# Reworking a Small Helical Binder for a Ferredoxin, Round by Round

The target is a ferredoxin from Sphingomonadales, or possibly one domain of it.

Target sequence: MKHCIDLCHDCHRVCLETLAHCLSLGGKHAEAGHINALLDCITTCSACVDLMTRNSPIHAQMCATCAEACRRCAESCEAMDDPQCRRCAEVCRACEASCREMGALAHHHA

Starting binder sequence: SVDEVLAAMRQIMRDPDLSPEQKLDEVARIVRQFMEQNVGRDEHDYGQALVRIVQAARRLDPKVLEALLEAFAENR

A model of the two together, with the target as the first chain:
């Protein structure tokens, strides 16, 4: 769990930096689909850190949602062919994998 | 300054003397000006400020967010 918290925290930070970067560049970087993917990742990673840190009984469910947000954000960033977006995609892929594993625990509580 | 941008956005959207088109133009101009003053900063706080502005625009009117993104996509 601590490793997943660290990955979500790093992903949240990089996605915030990437959001600022993309809005400053404009053009295809500021398209609604891309910006919304970043915002979804930012929101879910922040929630995952909070819930996991408190060992909330719903943290696994949030991690499953966060994994999907990170997957979509990574795909969006990979399409940009830009160094900052490439770094963001890498961080999002690592976070996705960790959150997916953590989210698999949600089925134990259903 | 983020709070000032948010307050200005709310004031513009509530102004009965502005047309819907004028409201969108004014909000886009204020946000663009904020962005220009902060260009090139990759600080955590700047990113959070942008999230607050984008979410506030969406909550006020989805057309406001659309106008902001179109302005940024046109690179001005």
């Amino acid at each position: 769990m601590k490793h997943c918290i660290d990955l979500c925290h790093d992903c949240h930070r990089v996605c915030l930096e990437t959001l600022a970067h993309c809005l400053s560049l404009g053009g295809k970087h500021a398209e609604a689909g891309h910006i919304n993917a970043l915002l979804d990742c930012i929101t879910t990673c922040s929630a995952c850190v909070d819930l996991m840190t408190r060992n909330s009984p719903i943290h696994a469910q949030m991690c499953a949602t966060c994994a999907e947000a990170c997957r979509r954000c990574a795909e969006s960033c990979e399409a940009m062919d830009d160094p900052q977006c490439r770094r963001c995609a890498e961080v999002c892929r690592a976070c996705e994998a960790s959150c997916r594993e953590m989210g698999a625990l949600a089925h134990h509580h259903a | 300054s983020v709070d000032e941008v948010l307050a200005a956005m709310r004031q513009i959207m509530r102004d009965p003397d502005l047309s819907p088109e004028q409201k969108l133009d004014e909000v886009a101009r204020i946000v663009r000006q904020f962005m220009e003053q902060n260009v090139g900063r990759d600080e955590h706080d700047y990113g959070q400020a942008l999230v607050r502005i984008v979410q506030a625009a969406r909550r006020l009117d989805p057309k406001v967010l659309e106008a902001l993104l179109e302005a940024f996509a046109e690179n001005r």

Every structure and every binding effect described here is computed by a model; they are plausible predictions, and none has been measured.

Round 1. The substitutions are G47W and V51L, both on the binder's third helix. In the starting design, Gly47 makes only slight contact with the target's Leu16 and Leu19, while Val51 sits against the target's Leu39. Predicted binding is weaker with the pair, and the parent sequence stays as it was. The model does not place the new side chains reliably. Both are larger than the ones they replace, so crowding is a possible reason, though the two effects can't be separated.

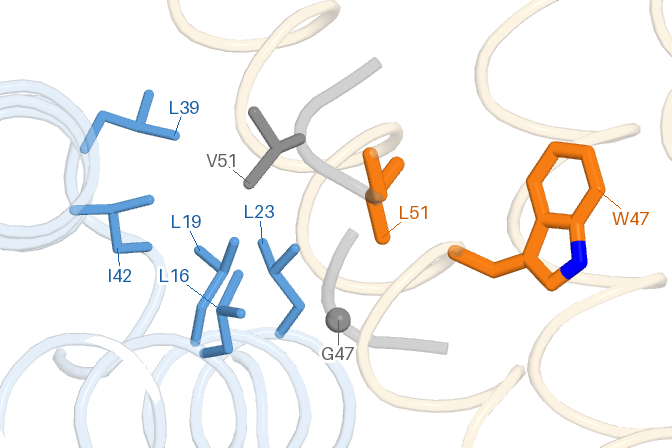
Binder substitutions G47W and V51L, laid onto the earlier design's pose, with old side chains in gray, new ones in orange and target residues, including Leu16, Leu19 and Leu39, in blue. In every panel, a dashed line is a polar contact in that particular model; the description keeps to bonds found in a majority of the models.

Round 2. Three substitutions come together: R58T on helix 3, and L69V and F72W on helix 4. Arg58 hydrogen-bonds to the target's Asn36, Leu69 packs against Ala32 and Ile35, and Phe72 covers Leu23 while its backbone hydrogen-bonds to the backbone of Gly27. The triple change is predicted to bind less well and is dropped. No dependable pose emerges for it. Threonine is too short to reach as far as arginine, and valine fills less space than leucine, so lost contact may contribute.

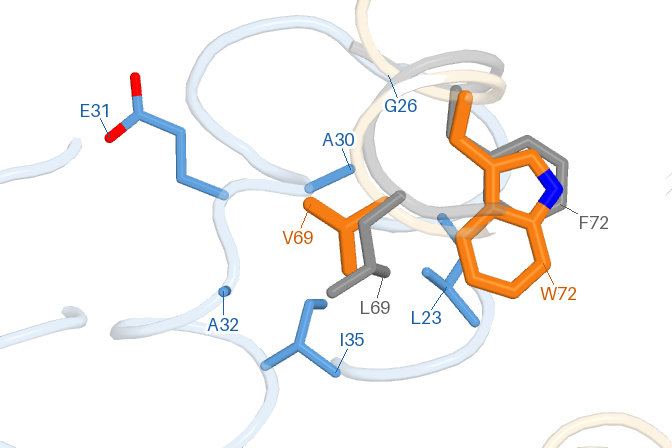
Binder substitutions L69V and F72W near target residues Leu23, Ala32 and Ile35.

Round 3. Q33R on helix 2 is paired with E43W at the start of helix 3. Neither Gln33 nor Glu43 has a lasting contact with the target. This time predicted binding is stronger, and both substitutions join the parent sequence. Arg33 still touches nothing on the target, but Trp43 now rests on the target's Glu17 and Ala20. The broad aromatic ring probably adds contact area that glutamate did not, though the pair was tested only together.

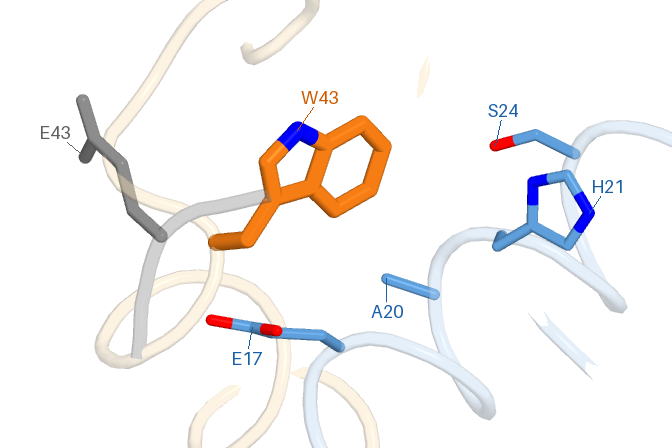
Binder substitution E43W beside target residues Glu17 and Ala20.

Round 4. L50E is a single change in the middle of helix 3. Leu50 packs against the target's Ala20 and Leu23, a greasy patch. Predicted binding is much weaker, so leucine stays. The model finds no trustworthy pose for the variant. The likely reason is simple: glutamate brings a negative charge to a place where the neighbors are nonpolar and offer it nothing in return.

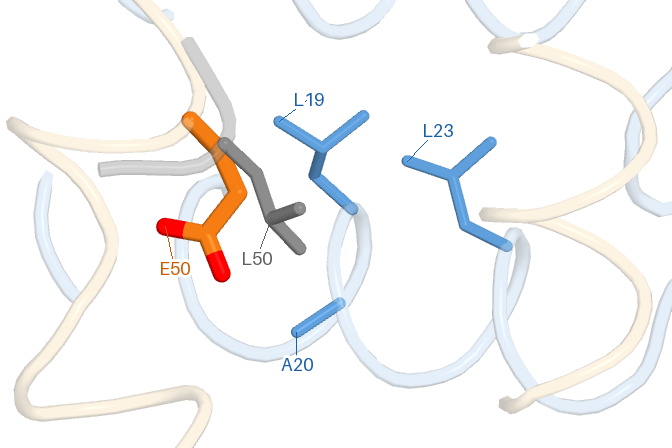
Binder substitution L50E, laid onto the earlier design's pose, near target residues Leu19, Ala20 and Leu23.

Round 5. M35L on helix 2 is combined with F72I and A73G on helix 4. Met35 packs against the target's Leu23 and Ser24, Phe72 covers Leu23, and the backbones of both Phe72 and Ala73 hydrogen-bond to the backbone of Gly27. The trio is predicted to bind more weakly and is set aside, again without a reliable pose. Glycine makes a helix more flexible, which may loosen the segment facing Gly27, but the trial does not isolate that effect.

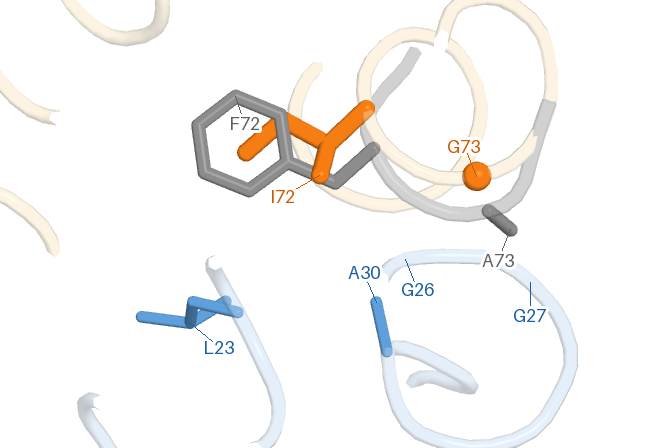
Binder substitutions F72I and A73G near target residues Leu23, Gly26 and Gly27.

Round 6. Q55V on helix 3 goes with N75Q in the loop at the binder's end. Gln55 only grazes the target's Thr43, and Asn75 lies lightly against Leu25, Gly26 and Gly27. Predicted binding is about the same, and neither change is kept. Val55 has no steady contact, while the backbone of Gln75 gains a hydrogen bond to the backbone of Gly27. The binder also shifts: Tyr46 and Val51 pick up contacts as Met35 and Trp43 lose theirs, so gains and losses may roughly cancel.

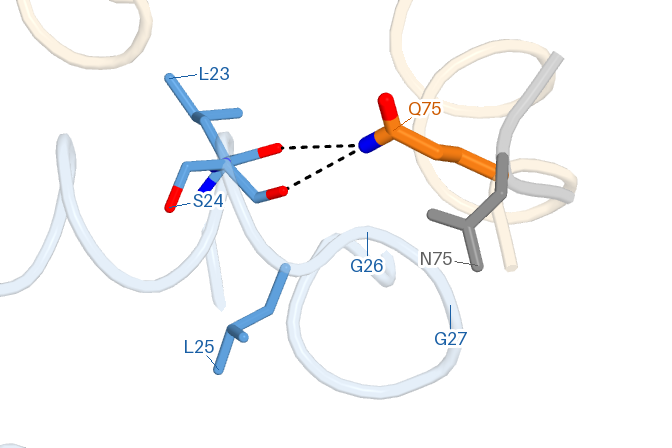
Binder substitution N75Q near target residues Leu25, Gly26 and Gly27.

Round 7. M35L returns, now with A73S. In the parent sequence, Met35 lies on the target's Leu23 and Ser24, and Ala73 hydrogen-bonds through its backbone to that of Gly27. Predicted binding drops sharply, and the parent sequence is unchanged. With no confident placement of either residue, the contacts can't explain why two such modest changes cost so much, or which one matters more.

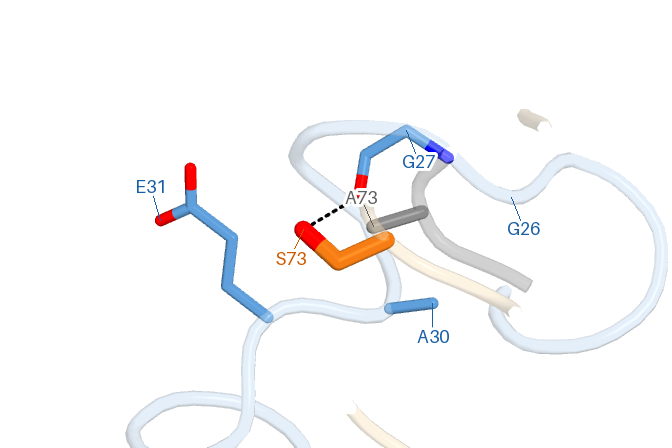
Binder substitution A73S near target residues Gly26, Gly27, Ala30 and Glu31.

Round 8. L69I stands alone on helix 4, where Leu69 packs against the target's Ala32 and Ile35. Predicted binding is weaker, and leucine remains. The variant's pose is uncertain. Isoleucine is just as greasy as leucine and has the same number of atoms, so the difference is probably one of shape: it branches closer to the backbone and may fit this spot less well.

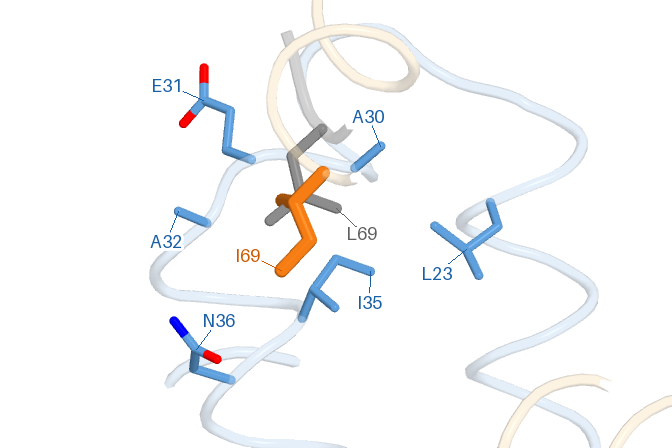
Binder substitution L69I near target residues Ala32 and Ile35.

Round 9. L6I on helix 1 accompanies W43P on helix 3. Leu6 has no steady contact with the target; Trp43, carried from round 3, rests on Glu17 and Ala20. Predicted binding improves, and both changes are carried forward. Pro43 keeps its contact with Glu17 but gives up Ala20, so target contacts alone don't explain the gain. Proline is rigid and often suits the first turn of a helix, which may help here.

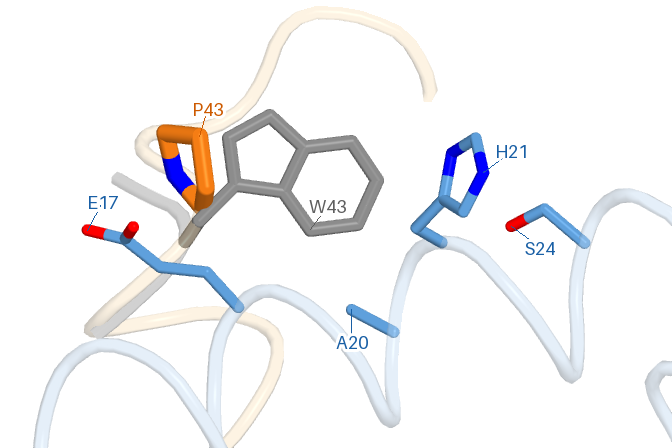
Binder substitution W43P near target residues Glu17 and Ala20.

Round 10. F72M and A73Q are neighbors on helix 4. Phe72 packs against the target's Leu23, Ala73 touches Glu31, and both backbones hydrogen-bond to that of Gly27. The double change is predicted to bind far more weakly and goes no further. The model offers no reliable pose. Glutamine is much bulkier than alanine and may not fit so close to the target, but methionine's share of the loss is unknown.

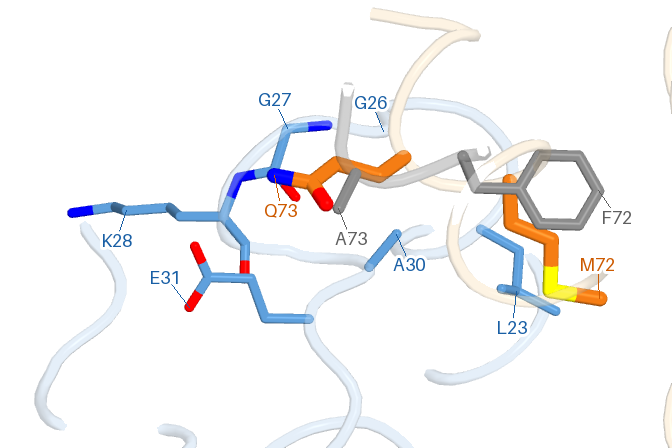
Binder substitutions F72M and A73Q, laid onto the earlier design's pose, near target residues Leu23, Gly27 and Glu31.

Round 11. R58Q is a single change on helix 3. In the current parent sequence, Arg58 no longer holds Asn36 and merely brushes the target's Leu39. Predicted binding is stronger with glutamine, which is kept. Gln58 itself makes no steady contact, but nearby Val54 now packs against Leu39. Removing a long, charged side chain from beside a leucine may be what helps.

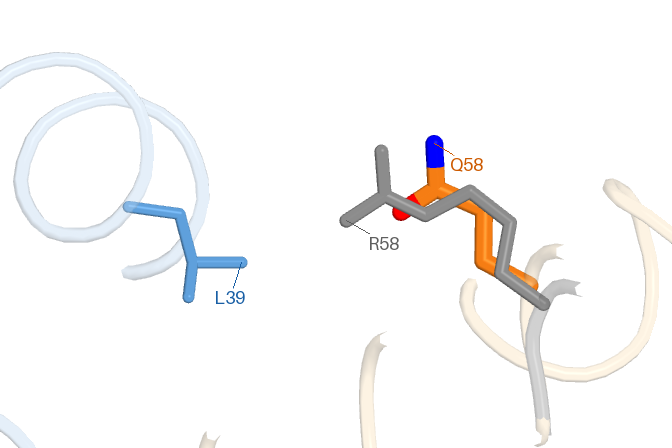
Binder substitution R58Q near target residue Leu39.

Round 12. V54S tests the valine that has just settled against the target's Leu39. Predicted binding is about the same, and valine stays in the parent sequence. Ser54 barely reaches Leu39, and the backbone hydrogen bond from Ala73 to Gly27 disappears from the model. Serine is smaller and more polar, so the thinner contact is expected; why it costs so little here is unclear.

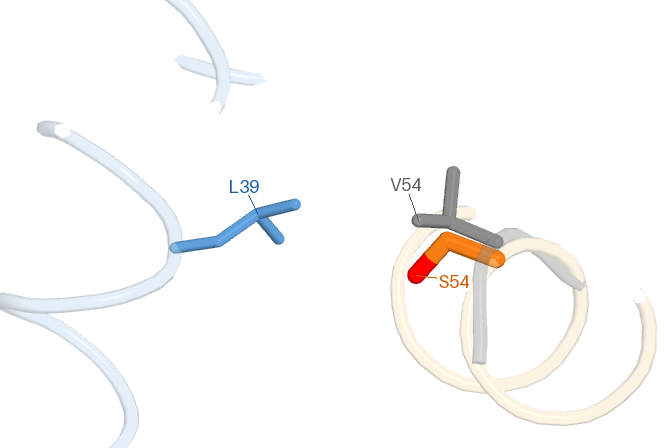
Binder substitution V54S near target residue Leu39.

Round 13. H44L on helix 3 is paired with R76E at the binder's last residue. His44 packs against the target's Arg13, and Arg76 touches nothing steadily. Predicted binding is weaker, and neither change is adopted. Leu44 keeps Arg13 and even adds Leu16, while Glu76 remains free of the target, so the contacts do not account for the loss.

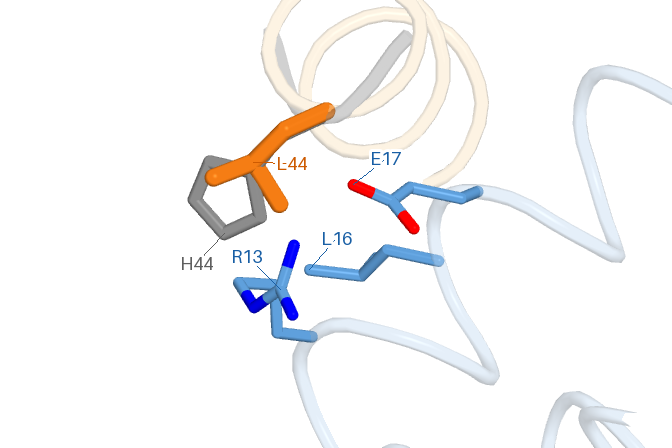
Binder substitution H44L near target residues Arg13 and Leu16.

Round 14. H44N joins L50Y, both on helix 3. His44 packs against the target's Arg13, and Leu50 against Ala20. Predicted binding is much weaker, and both are rejected. The side chain of Asn44 hydrogen-bonds to the backbone of Arg13 and touches Leu16, and Tyr50 reaches Leu19 and Leu23, yet Met35 loses Leu23. Tyrosine is bulkier than leucine and may push neighboring contacts apart, despite its own new ones.

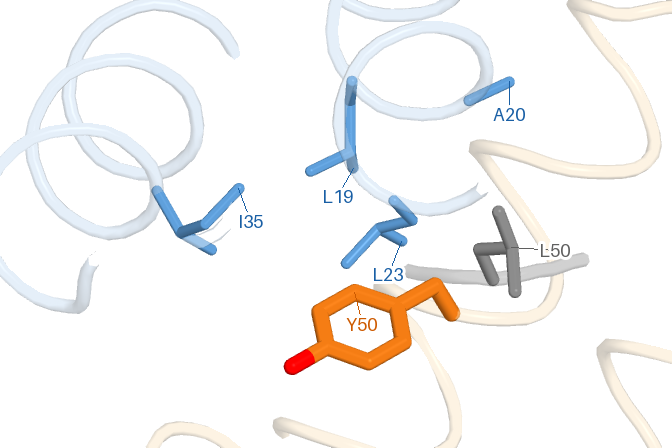
Binder substitution L50Y near target residues Leu19, Ala20 and Leu23.

Round 15. Q55F is a single substitution on helix 3, where Gln55 has no lasting contact with the target. Predicted binding is stronger, and phenylalanine is carried forward. Phe55 packs against Leu16, Leu19 and Leu39. The binder shifts, with Tyr46 gaining Ser24 and Val51 gaining Leu19 and Ala20, while Met35, Pro43 and His44 lose their contacts. A large, nonpolar ring among three leucines is a likely source of the gain.

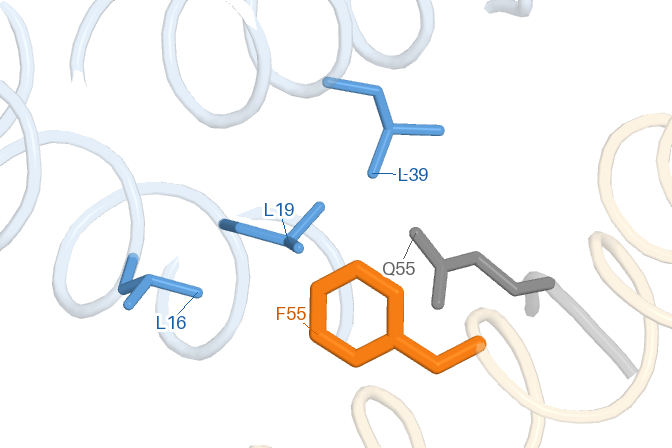
Binder substitution Q55F among target residues Leu16, Leu19 and Leu39.

Round 16. A8E on helix 1, R52E on helix 3 and F72I on helix 4 arrive together. Ala8 and Arg52 do not touch the target; Phe72 packs against Leu23 and hydrogen-bonds through its backbone to that of Gly27. Predicted binding improves, and all three are kept. Ile72 holds Leu23 and adds Ala30, while Ala73 gains Ala30 and a backbone hydrogen bond to Gly27. Isoleucine evidently still offers a greasy surface in the model, but the gain can't be assigned to it alone.

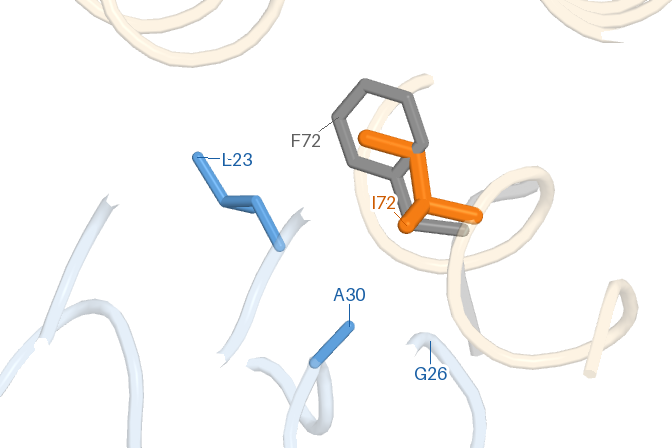
Binder substitution F72I near target residues Leu23 and Ala30.

Round 17. V54S is tried again, in the shifted pose, where Val54 packs against both Leu23 and Leu39 of the target. Now predicted binding is far weaker, and valine stays. Ser54 only skims Leu39, Phe55 loses Leu16, and Val51 loses Ala20, although Met35, Pro43 and His44 regain earlier contacts. Valine probably matters more here because it now covers two leucines, which small, polar serine can't do.

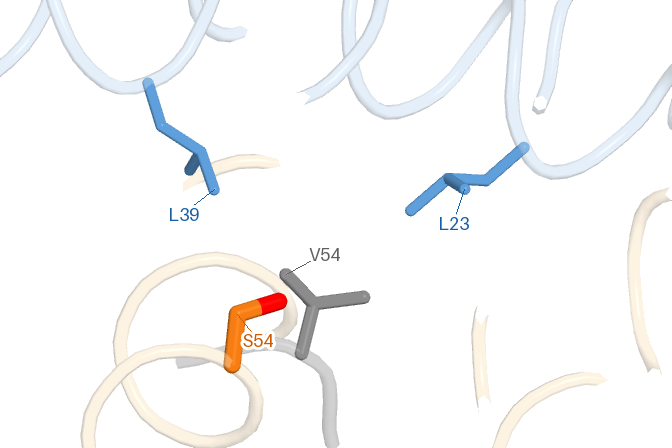
Binder substitution V54S near target residues Leu23 and Leu39.

Round 18. L69M revisits helix 4, where Leu69 packs against the target's Ala32 and Ile35. Predicted binding is weaker, so leucine is retained. Met69 touches Leu23, Ala30 and Ile35 but no longer Ala32. More partners do not mean a better fit; methionine's longer, more flexible chain may settle less firmly.

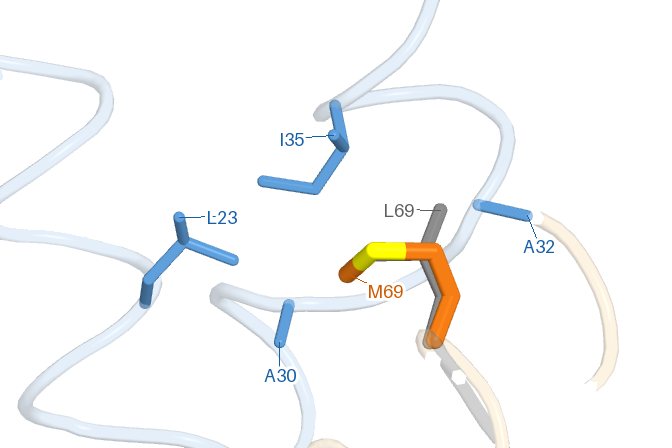
Binder substitution L69M near target residues Leu23, Ala30, Ala32 and Ile35.

Round 19. M35K on helix 2 is combined with P62A on helix 4. Since the shift in round 15, Met35 has had no steady contact with the target, and Pro62 has none either. Predicted binding is stronger, and both changes are kept. Neither new residue touches the target; Ala73 gains packing on Gly27, while Ile72 loses Ala30. These small changes don't explain the improvement.

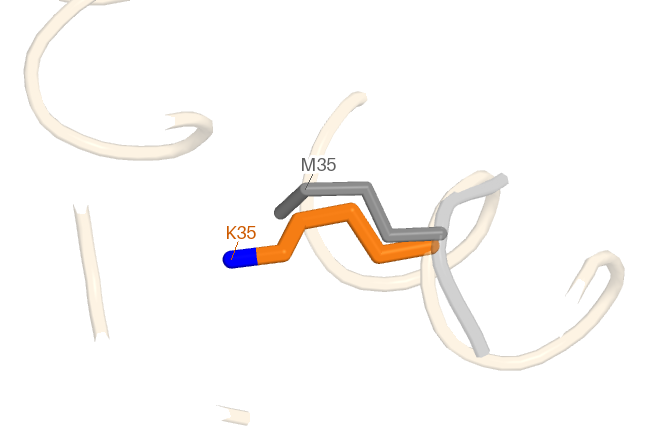
Binder substitution M35K, with no target residue close enough to be drawn.

The round 19 sequence is the overall best, with predicted binding much stronger than the starting design's.

Final binder sequence: SVDEVIAEMRQIMRDPDLSPEQKLDEVARIVRRFKEQNVGRDPHDYGQALVEIVFAAQRLDAKVLEALLEAIAENR

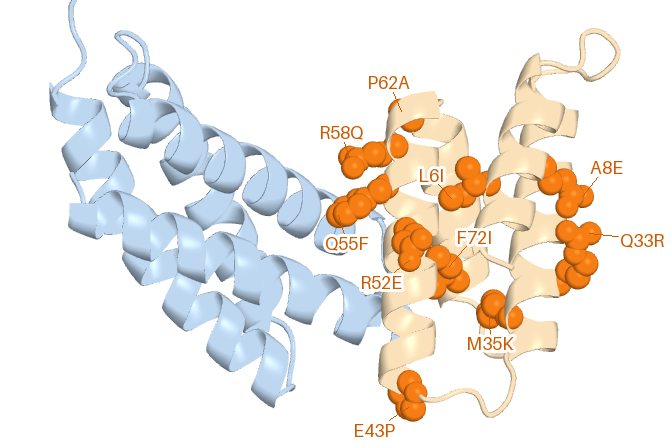
The whole final complex, with the target in pale blue, the binder in pale orange and side chains that differ from the start shown as orange spheres.

What this target wants from a binder, as far as the predictions show, is a well-fitted greasy face. Helix 3 carries most of it. Position 50 favors leucine: a charge there is strongly disfavored, and tyrosine fared badly alongside H44N. Position 55 favors a large aromatic that can cover Leu16, Leu19 and Leu39. Position 54 favors valine once the binder sits in its final pose, and position 58 favors neutral glutamine over arginine.

On helix 4, position 69 favors leucine; isoleucine and methionine each did worse alone. Position 72 needs a nonpolar side chain against Leu23, and isoleucine serves in the final setting, though it was only tested in company. Alanine at 73 looks worth keeping beside Gly27, since glycine, serine and glutamine all appeared in weaker combinations, but none was tested alone.

The predictions therefore favor avoiding charge within the leucine patch, and not assuming that a similar side chain, or one with more contacts, will do as well. They also favor retesting a position after the pose shifts, as valine 54 shows.